Target, the alpha-ketoglutarate-dependent dioxygenase AlkB from Bacteroidota: MLSGRLNYYRDGNDSVAWHSDKDTIPGLKTEIASVSLGQERNFDFRNKDDHKQQYSIKSEHGSLLLMKPDLQKYWEHRIAKSARPMQARINLTFRKVIV

Starting binder, a 126-residue nanobody: QVQLVESGGGSVQAGGSLRLSCAASGNTSSIALVGWFRQAPGKEREGVAALLRSLGLTYYADSVKGRFTVSLDNAKNTVYLQMNSLKPEDTALYYCAAAANPIYVRPLSRRYYDYWGQGTQVTVSA

Predicted complex (target, then binder):
């Protein structure tokens, strides 16, 4: 099963807090493909059990981030607010339920 | 552990069409992303098109949008590049490439691909 969603970030003040994506269908694992367009933003990850373990990836224009089910199980992710002047960003998220 | 073999190259006149094939063998279940790249003499290898197998997402270089189409035949473990309205500028050695289980990629950047074929020549005459 495939589904898609669009998220629009107008500038650095638009953000998403730390979270993990929930299963599209409870009990079934989901692979997520995140397509970034426009302004690059830092996409942060942190370990759920140890918030000091953090990593960041720049979500460059035209890039693809694949979030496998194990990533959602052990890690949270976010896009932090930024005071820097920034342009708009569009994120297209596609989900496939893995059986 | 993955082998990629391109075929379908050749010579055509401008405006013509060719269909390239990329047959994958070995541990093909590990392949998440397949890309087509090309290299003209004296130029760097550039990304042309890419396909994410799990979701069917496709990417195209601006120079080929509307003319080239990438597609997948899962039963044959083969990815195709349909090239229409060919131009002399499309003349290049075309490579198939694959990435296994990437987390972050730029689909048209060669840096993210683990496996490469030997290439098939496409020549477009004016």
């Amino acid at each position: 099963m495939l589904s898609g969603r669009l998220n629009y970030y107008r500038d650095g003040n638009d953000s998403v807090a730390w979270h993990s994506d929930k299963d599209t269908i409870p009990g079934l694992k989901t692979e997520i493909a995140s397509v970034s367009l426009g302004q690059e933003r830092n996409f942060d990850f942190r370990n759920k059990d140890d918030h000091k373990q953090q990593y960041s990836i720049k979500s460059e224009h035209g890039s693809l981030l694949l979030m496998k089910p194990d990533l959602q199980k052990y890690w949270e992710h976010r896009i932090a607010k930024s005071a820097r002047p920034m342009q708009a960003r569009i994120n297209l998220t596609f989900r496939k339920v893995i059986v | 552990q993955v082998q990629l073999v391109e075929s379908g190259g050749g010579s055509v006149q401008a405006g013509g069409s060719l269909r390239l094939s990329c047959a994958a063998s070995g541990n093909t279940s590990s392949i998440a992303l397949v890309g087509w790249f090309r290299q003209a003499p004296g130029k760097e290898r550039e990304g042309v098109a890419a396909l994410l197998r799990s979701l069917g997402l496709t990417y195209y270089a601006d120079s080929v949008k509307g003319r080239f189409t990438v597609s997948l035949d899962n039963a044959k473990n083969t990815v195709y590049l349909q090239m229409n309205s060919l131009k002399p500028e499309d003349t290049a050695l075309y490579y198939c490439a694959a990435a296994a289980n990437p987390i972050y990629v730029r689909p048209l950047s060669r840096r993210y691909y683990d496996y490469w074929g030997q290439g098939t020549q496409v020549t477009v005459s004016a």

The site is mostly β-strand, with a hydrophobic surface formed by the target's A33, V35, L64, L66 and F94, and the charged E31, E60, K68 and K96 nearby. The nanobody's CDR2 rests on that surface through L52, L55, L57 and Y59. Its CDR3 runs alongside a target strand, with binder I103 and V105 making backbone hydrogen bonds to target L66 and L64.

Numbering is sequential along each chain and follows no antibody scheme. All structures and binding effects here are computed, and none has been measured.

## Variant 1: L55→F

After L55→F, the binder is predicted to hold the target more tightly than the starting design does. This CDR2 leucine sits among the target's L2, A33, F94 and K96. Phenylalanine keeps those neighbours and also reaches E31, I32 and R95, so the larger ring probably fills space that leucine leaves open. This becomes the current lead.

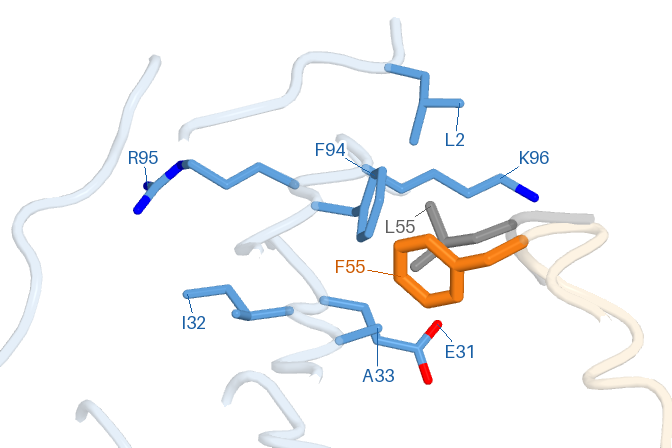
L55→F, with the old side chain in gray, the new one in orange and target residues including I32, A33, F94 and K96 in blue. Dashes in these pictures mark polar contacts in a single prediction; the discussion ignores those that don't recur across predictions.

## Variant 2: S54→G + R106→H

If we introduce S54→G + R106→H, predicted binding holds steady. In CDR2, glycine loses serine's backbone hydrogen bond to target K96. In CDR3, arginine only grazes target E60 and S63, while histidine settles against G62. Target L66 also trades binder L52 for F55 as a partner. These changes may be minor or may cancel, and neither swap is kept.

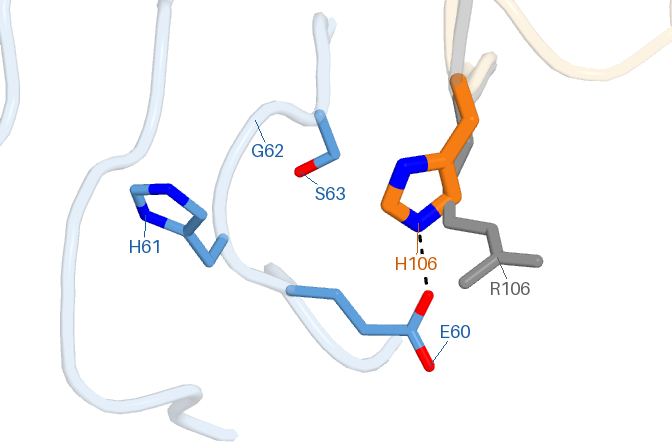
R106→H beside target E60, H61, G62 and S63.

## Variant 3: R106→K

R106→K is likely a wash. Lysine keeps the positive charge and lies more closely against target E60 and S63, and binder P107 also picks up S63. The extra contact brings no predicted benefit, so the current lead keeps arginine.

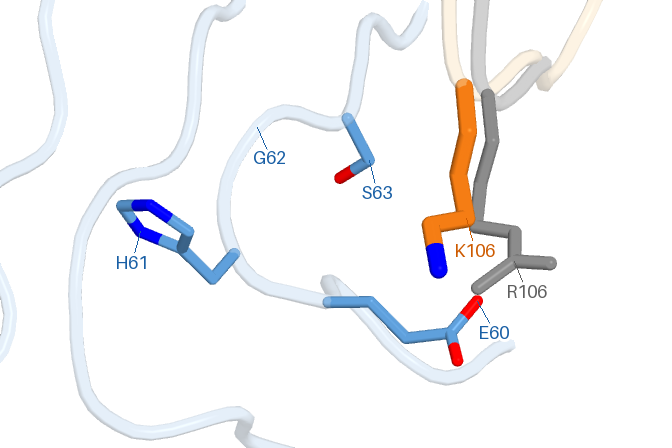
R106→K with the target stretch from E60 to S63.

## Variant 4: P107→D

The predicted outcome of P107→D is a large loss of binding. This CDR3 proline rests on target L64, whereas the aspartate variant cannot be placed reliably on the target. A plausible reason is the cost of putting a carboxylate against a hydrophobic side chain. The swap is dropped.

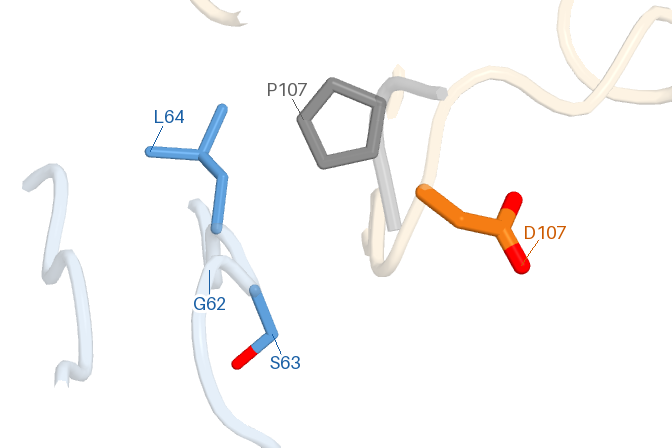
P107→D near target G62, S63 and L64.

## Variant 5: I103→L + P107→Y

Under I103→L + P107→Y, modelled binding is better. Leucine retains the backbone pairing with target L66 and adds packing against target I57 and L65. Tyrosine gives up proline's contact with target L64 to lie on G62 and S63, and makes a backbone hydrogen bond with G62. Unlike proline it has an amide hydrogen, which may help extend the strand pairing.

Meanwhile, target L66 loses contact with binder L52 and P102 and gains F55. Neither swap can be credited alone, and both enter the current lead.

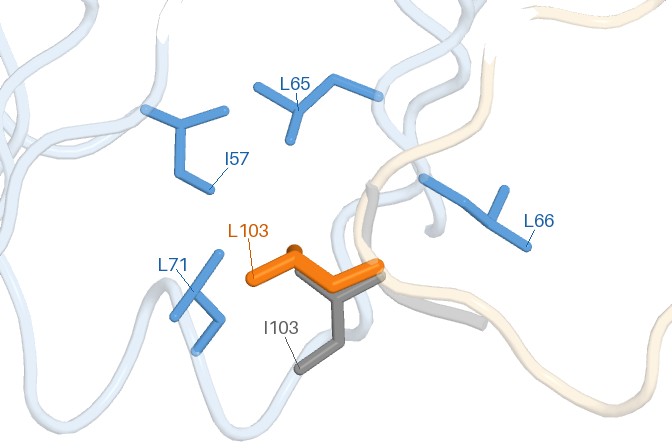
I103→L among target I57, L65, L66 and L71.

## Variant 6: Y59→W

If the binder takes on Y59→W, its engagement with the target is expected to be enhanced. The CDR2 tyrosine lies against target V35, yet tryptophan only brushes V35 and L64, so the contacts do not explain the gain. W59 is carried forward.

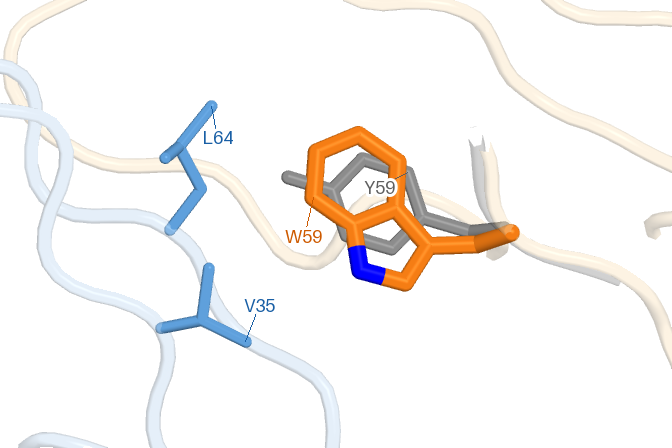
Y59→W next to target V35 and L64.

## Variant 7: Y104→I + R106→N

After Y104→I + R106→N, the binder is predicted to hold on far more loosely than the current lead does. In CDR3, Y104 lies against target I57, K58, S59 and S63, and hydrogen-bonds to the K58 and E60 backbone and the E60 side chain. Binder R106 also leans on E60.

The variant has no dependable bound structure and is set aside. Isoleucine cannot make tyrosine's side-chain hydrogen bonds, but the asparagine could share the blame.

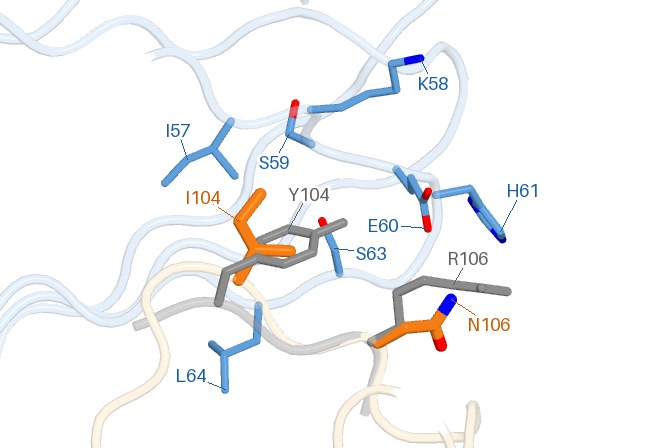
Y104→I + R106→N with target I57, K58, E60 and S63.

## Variant 8: Y104→L + Y107→Q

With Y104→L + Y107→Q, what we see in the model is much looser binding. Leucine touches target I57, S59 and L65 but loses the hydrogen bonds to K58 and E60. Glutamine still bonds to the target's G62 backbone, though it exchanges tyrosine's packing on V35, G62 and S63 for L64. Binder R106 leaves target E60, and a bond gained between binder S54 and target E31 evidently cannot compensate. The current lead stands.

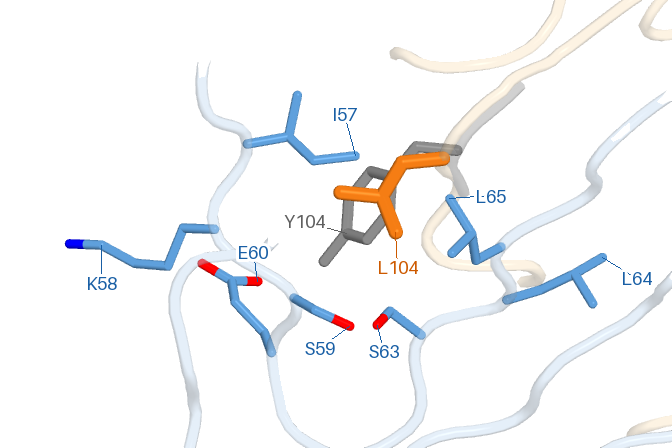
Y104→L among target I57, S59, E60 and L65.

## Variant 9: Y104→L

Y104→L alone is likely a setback. Leucine finds hydrophobic partners in target I57 and L65, but the hydrogen bonds to K58 and E60 are again missing. The predicted loss is smaller than in variant 8, which suggests that Y107→Q does harm of its own there. Both tyrosines stay.

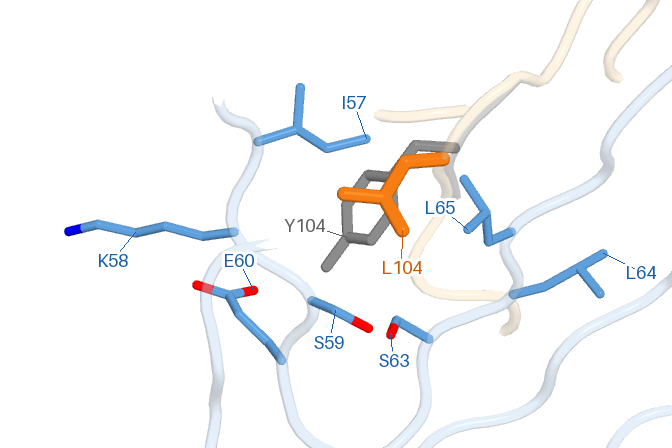
Y104→L beside target I57, K58, E60 and L65.

## Variant 10: Y104→H + V105→F

The computed outcome of Y104→H + V105→F is a steep loss of binding, with no credible placement on the target. Histidine may be too short to reproduce tyrosine's bonds to target K58 and E60. Binder V105 both pairs with the backbone of target L64 and packs against it, so a bulky ring could disturb that fit. The two effects cannot be separated, and neither swap is kept.

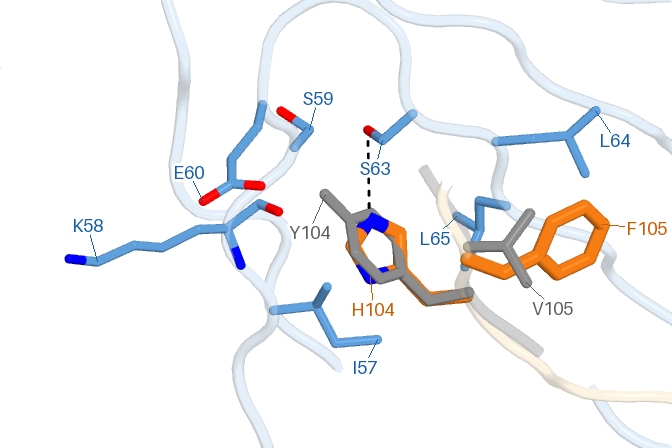
Y104→H + V105→F with target K58, E60, S63 and L64.

## Variant 11: S54→R + N101→D

Under S54→R + N101→D, predicted binding improves. Arginine keeps the backbone hydrogen bond to target K96 and adds a salt bridge with E31. In CDR3, asparagine hardly reaches target K68, whereas aspartate forms a salt bridge with it. Each new charge meets its opposite, a reasonable explanation for the gain, although their shares are unknown. Both join the current lead.

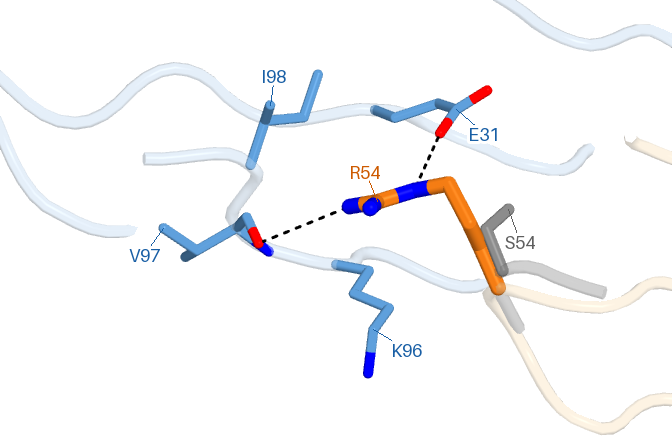
S54→R near target E31, K96, V97 and I98.

## Variant 12: L57→I

If the binder takes on L57→I, its engagement will likely be preserved. This CDR2 leucine contacts target L2 and F94, and isoleucine keeps only F94. A similarly sized hydrophobic residue seems sufficient even without L2, and the current lead is unchanged.

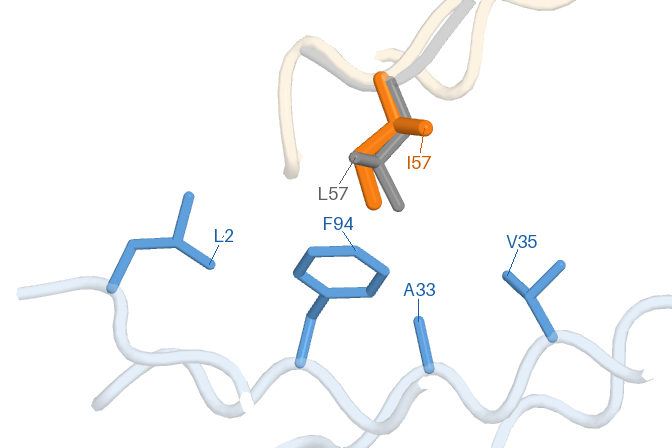
Binder L57→I beside target L2, A33, V35 and F94.

## Variant 13: L57→R

After L57→R, the modelled hold on the target is far weaker than the current lead's. There is no trustworthy complex from which to read new contacts. Leucine's partners, target L2 and F94, are nonpolar and probably accommodate a long, charged side chain poorly. Leucine stays.

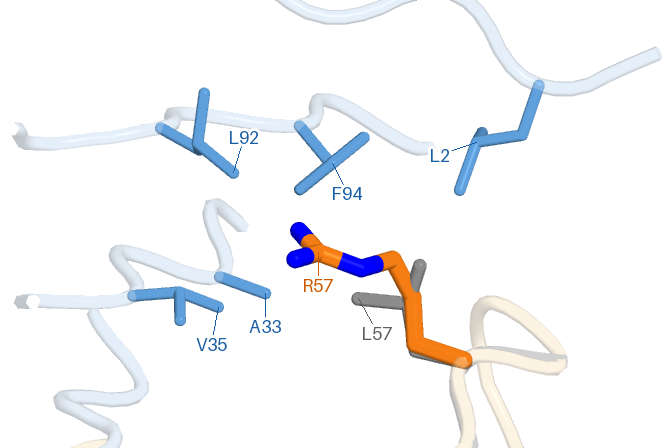
Binder L57→R, laid onto the earlier design's pose, with target L2, V35, L92 and F94.

## Variant 14: D101→E + Y104→A

If we introduce D101→E + Y104→A, we can expect much looser binding, and the model finds no convincing bound arrangement. Alanine removes the ring that meets target I57, K58, S63 and L65, along with its hydrogen-bonding hydroxyl. Glutamate keeps the charge that pairs with target K68 but is longer. Variant 9 makes the missing tyrosine the likelier cause, without clearing glutamate. Both swaps are dropped.

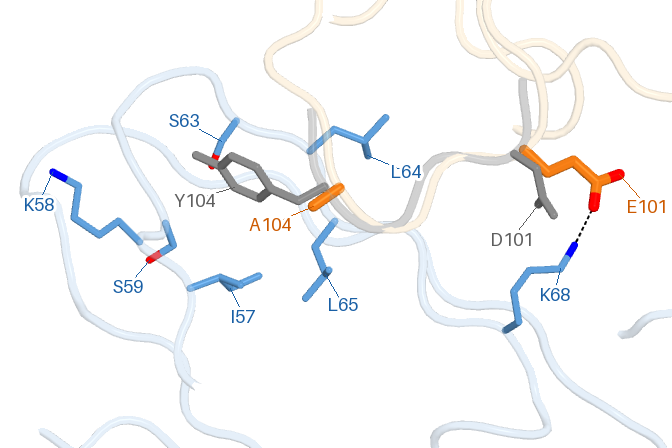
D101→E + Y104→A with target I57, K58, L65 and K68.

## Variant 15: L57→Y + P102→D

L57→Y + P102→D is likely a major setback, and the variant's position on the target is uncertain. Tyrosine may be too large for leucine's place against target L2 and F94. In CDR3, aspartate brings a charge to where proline meets the hydrophobic target L66. Either could be responsible, and the current lead stands.

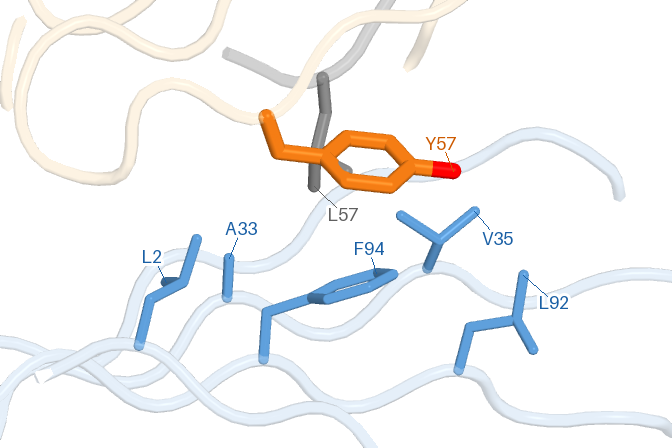
Binder L57→Y among target L2, A33, V35 and F94.

## Variant 16: P102→A

The predicted outcome of P102→A is no real change in binding. Alanine only skims target L66, where proline sits snugly, and binder V105 loses its packing against target L64. The proline ring therefore looks dispensable, so its removal alone is unlikely to explain variant 15. With nothing gained, proline stays.

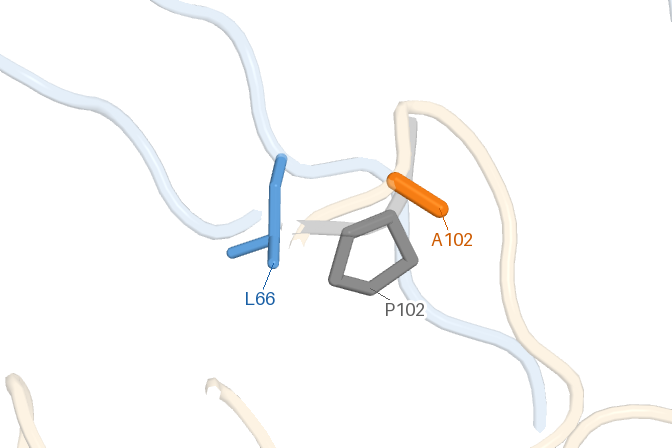
P102→A next to target L66.

## Variant 17: Y104→F

Under Y104→F, computed binding is worse. Phenylalanine still lies against target I57, S63 and L65, but loses the packing on K58 and the hydrogen bonds to K58 and E60. Since only the hydroxyl is removed, this is the cleanest evidence that its bonds matter. Tyrosine is retained.

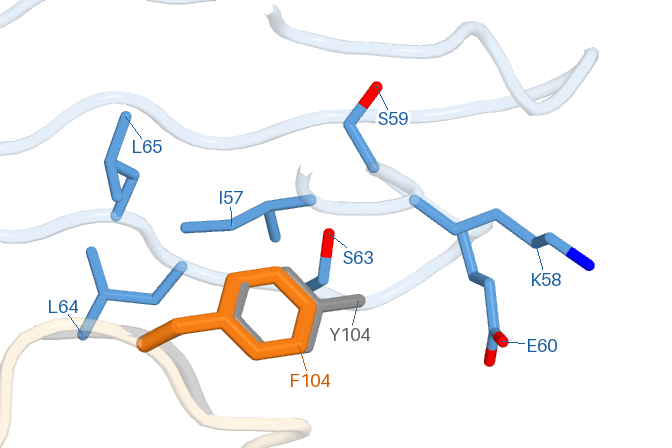
Y104→F among target I57, K58, E60, S63 and L65.

## Variant 18: F55→W + P102→Y

If the binder takes on F55→W + P102→Y, its engagement is expected to be impaired. Tryptophan touches the same target residues as phenylalanine, including A33, F94 and K96, while tyrosine makes only glancing contact with proline's partner, target L66. The added bulk may fit poorly at either position, but the contacts do not settle which. Neither swap is kept.

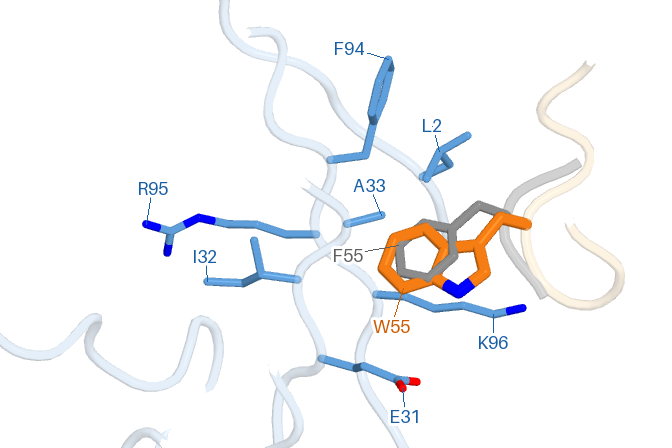
F55→W with target L2, I32, A33, F94 and K96.

## The final design

The best design overall is variant 11: QVQLVESGGGSVQAGGSLRLSCAASGNTSSIALVGWFRQAPGKEREGVAALLRRFGLTWYADSVKGRFTVSLDNAKNTVYLQMNSLKPEDTALYYCAAAADPLYVRYLSRRYYDYWGQGTQVTVSA

It carries S54→R + L55→F + Y59→W + N101→D + I103→L + P107→Y. It is predicted to bind far better than the starting nanobody, with moderate confidence in the modelled interface.

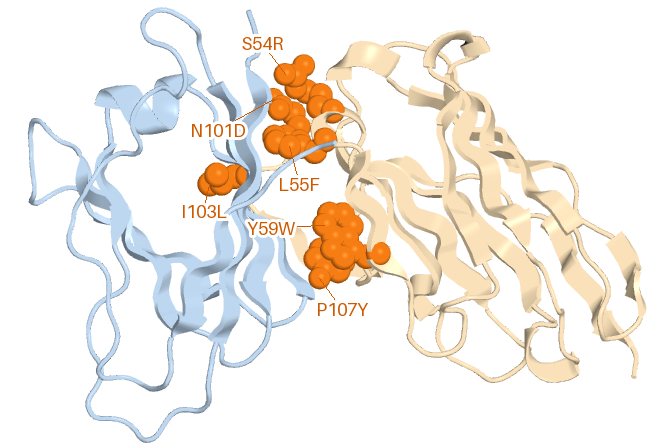
The whole final complex, with the target in pale blue, the binder in pale orange and the side chains that differ from the start as orange spheres.

## What this target wants

The predictions favor a CDR3 whose backbone pairs with target L66, L64 and G62 through binder positions 103, 105 and 107. Leucine at 103 and tyrosine at 107 help as a pair, with valine retained at 105. The clearest preference is for tyrosine at 104, which combines ring packing with hydrogen bonds to target K58 and E60. Every variant that replaces it fares worse.

In CDR2, the predictions favor phenylalanine at 55 and leucine or isoleucine at 57, both against target F94, and tryptophan at 59 for reasons the contacts leave unclear. Arginine at binder 54 and aspartate at 101 help together, opposite target E31 and K68. Binder 106 tolerates lysine, and 102 tolerates alanine.

The main thing to avoid, besides losing Y104, appears to be charge against the hydrophobic surface: variants with a charged residue at binder 57, 102 or 107 are all predicted to bind far worse, though the charge at 102 is never tested alone. Larger rings at binder 55, 57, 102 and 105 also deserve caution, on the weaker evidence of paired swaps.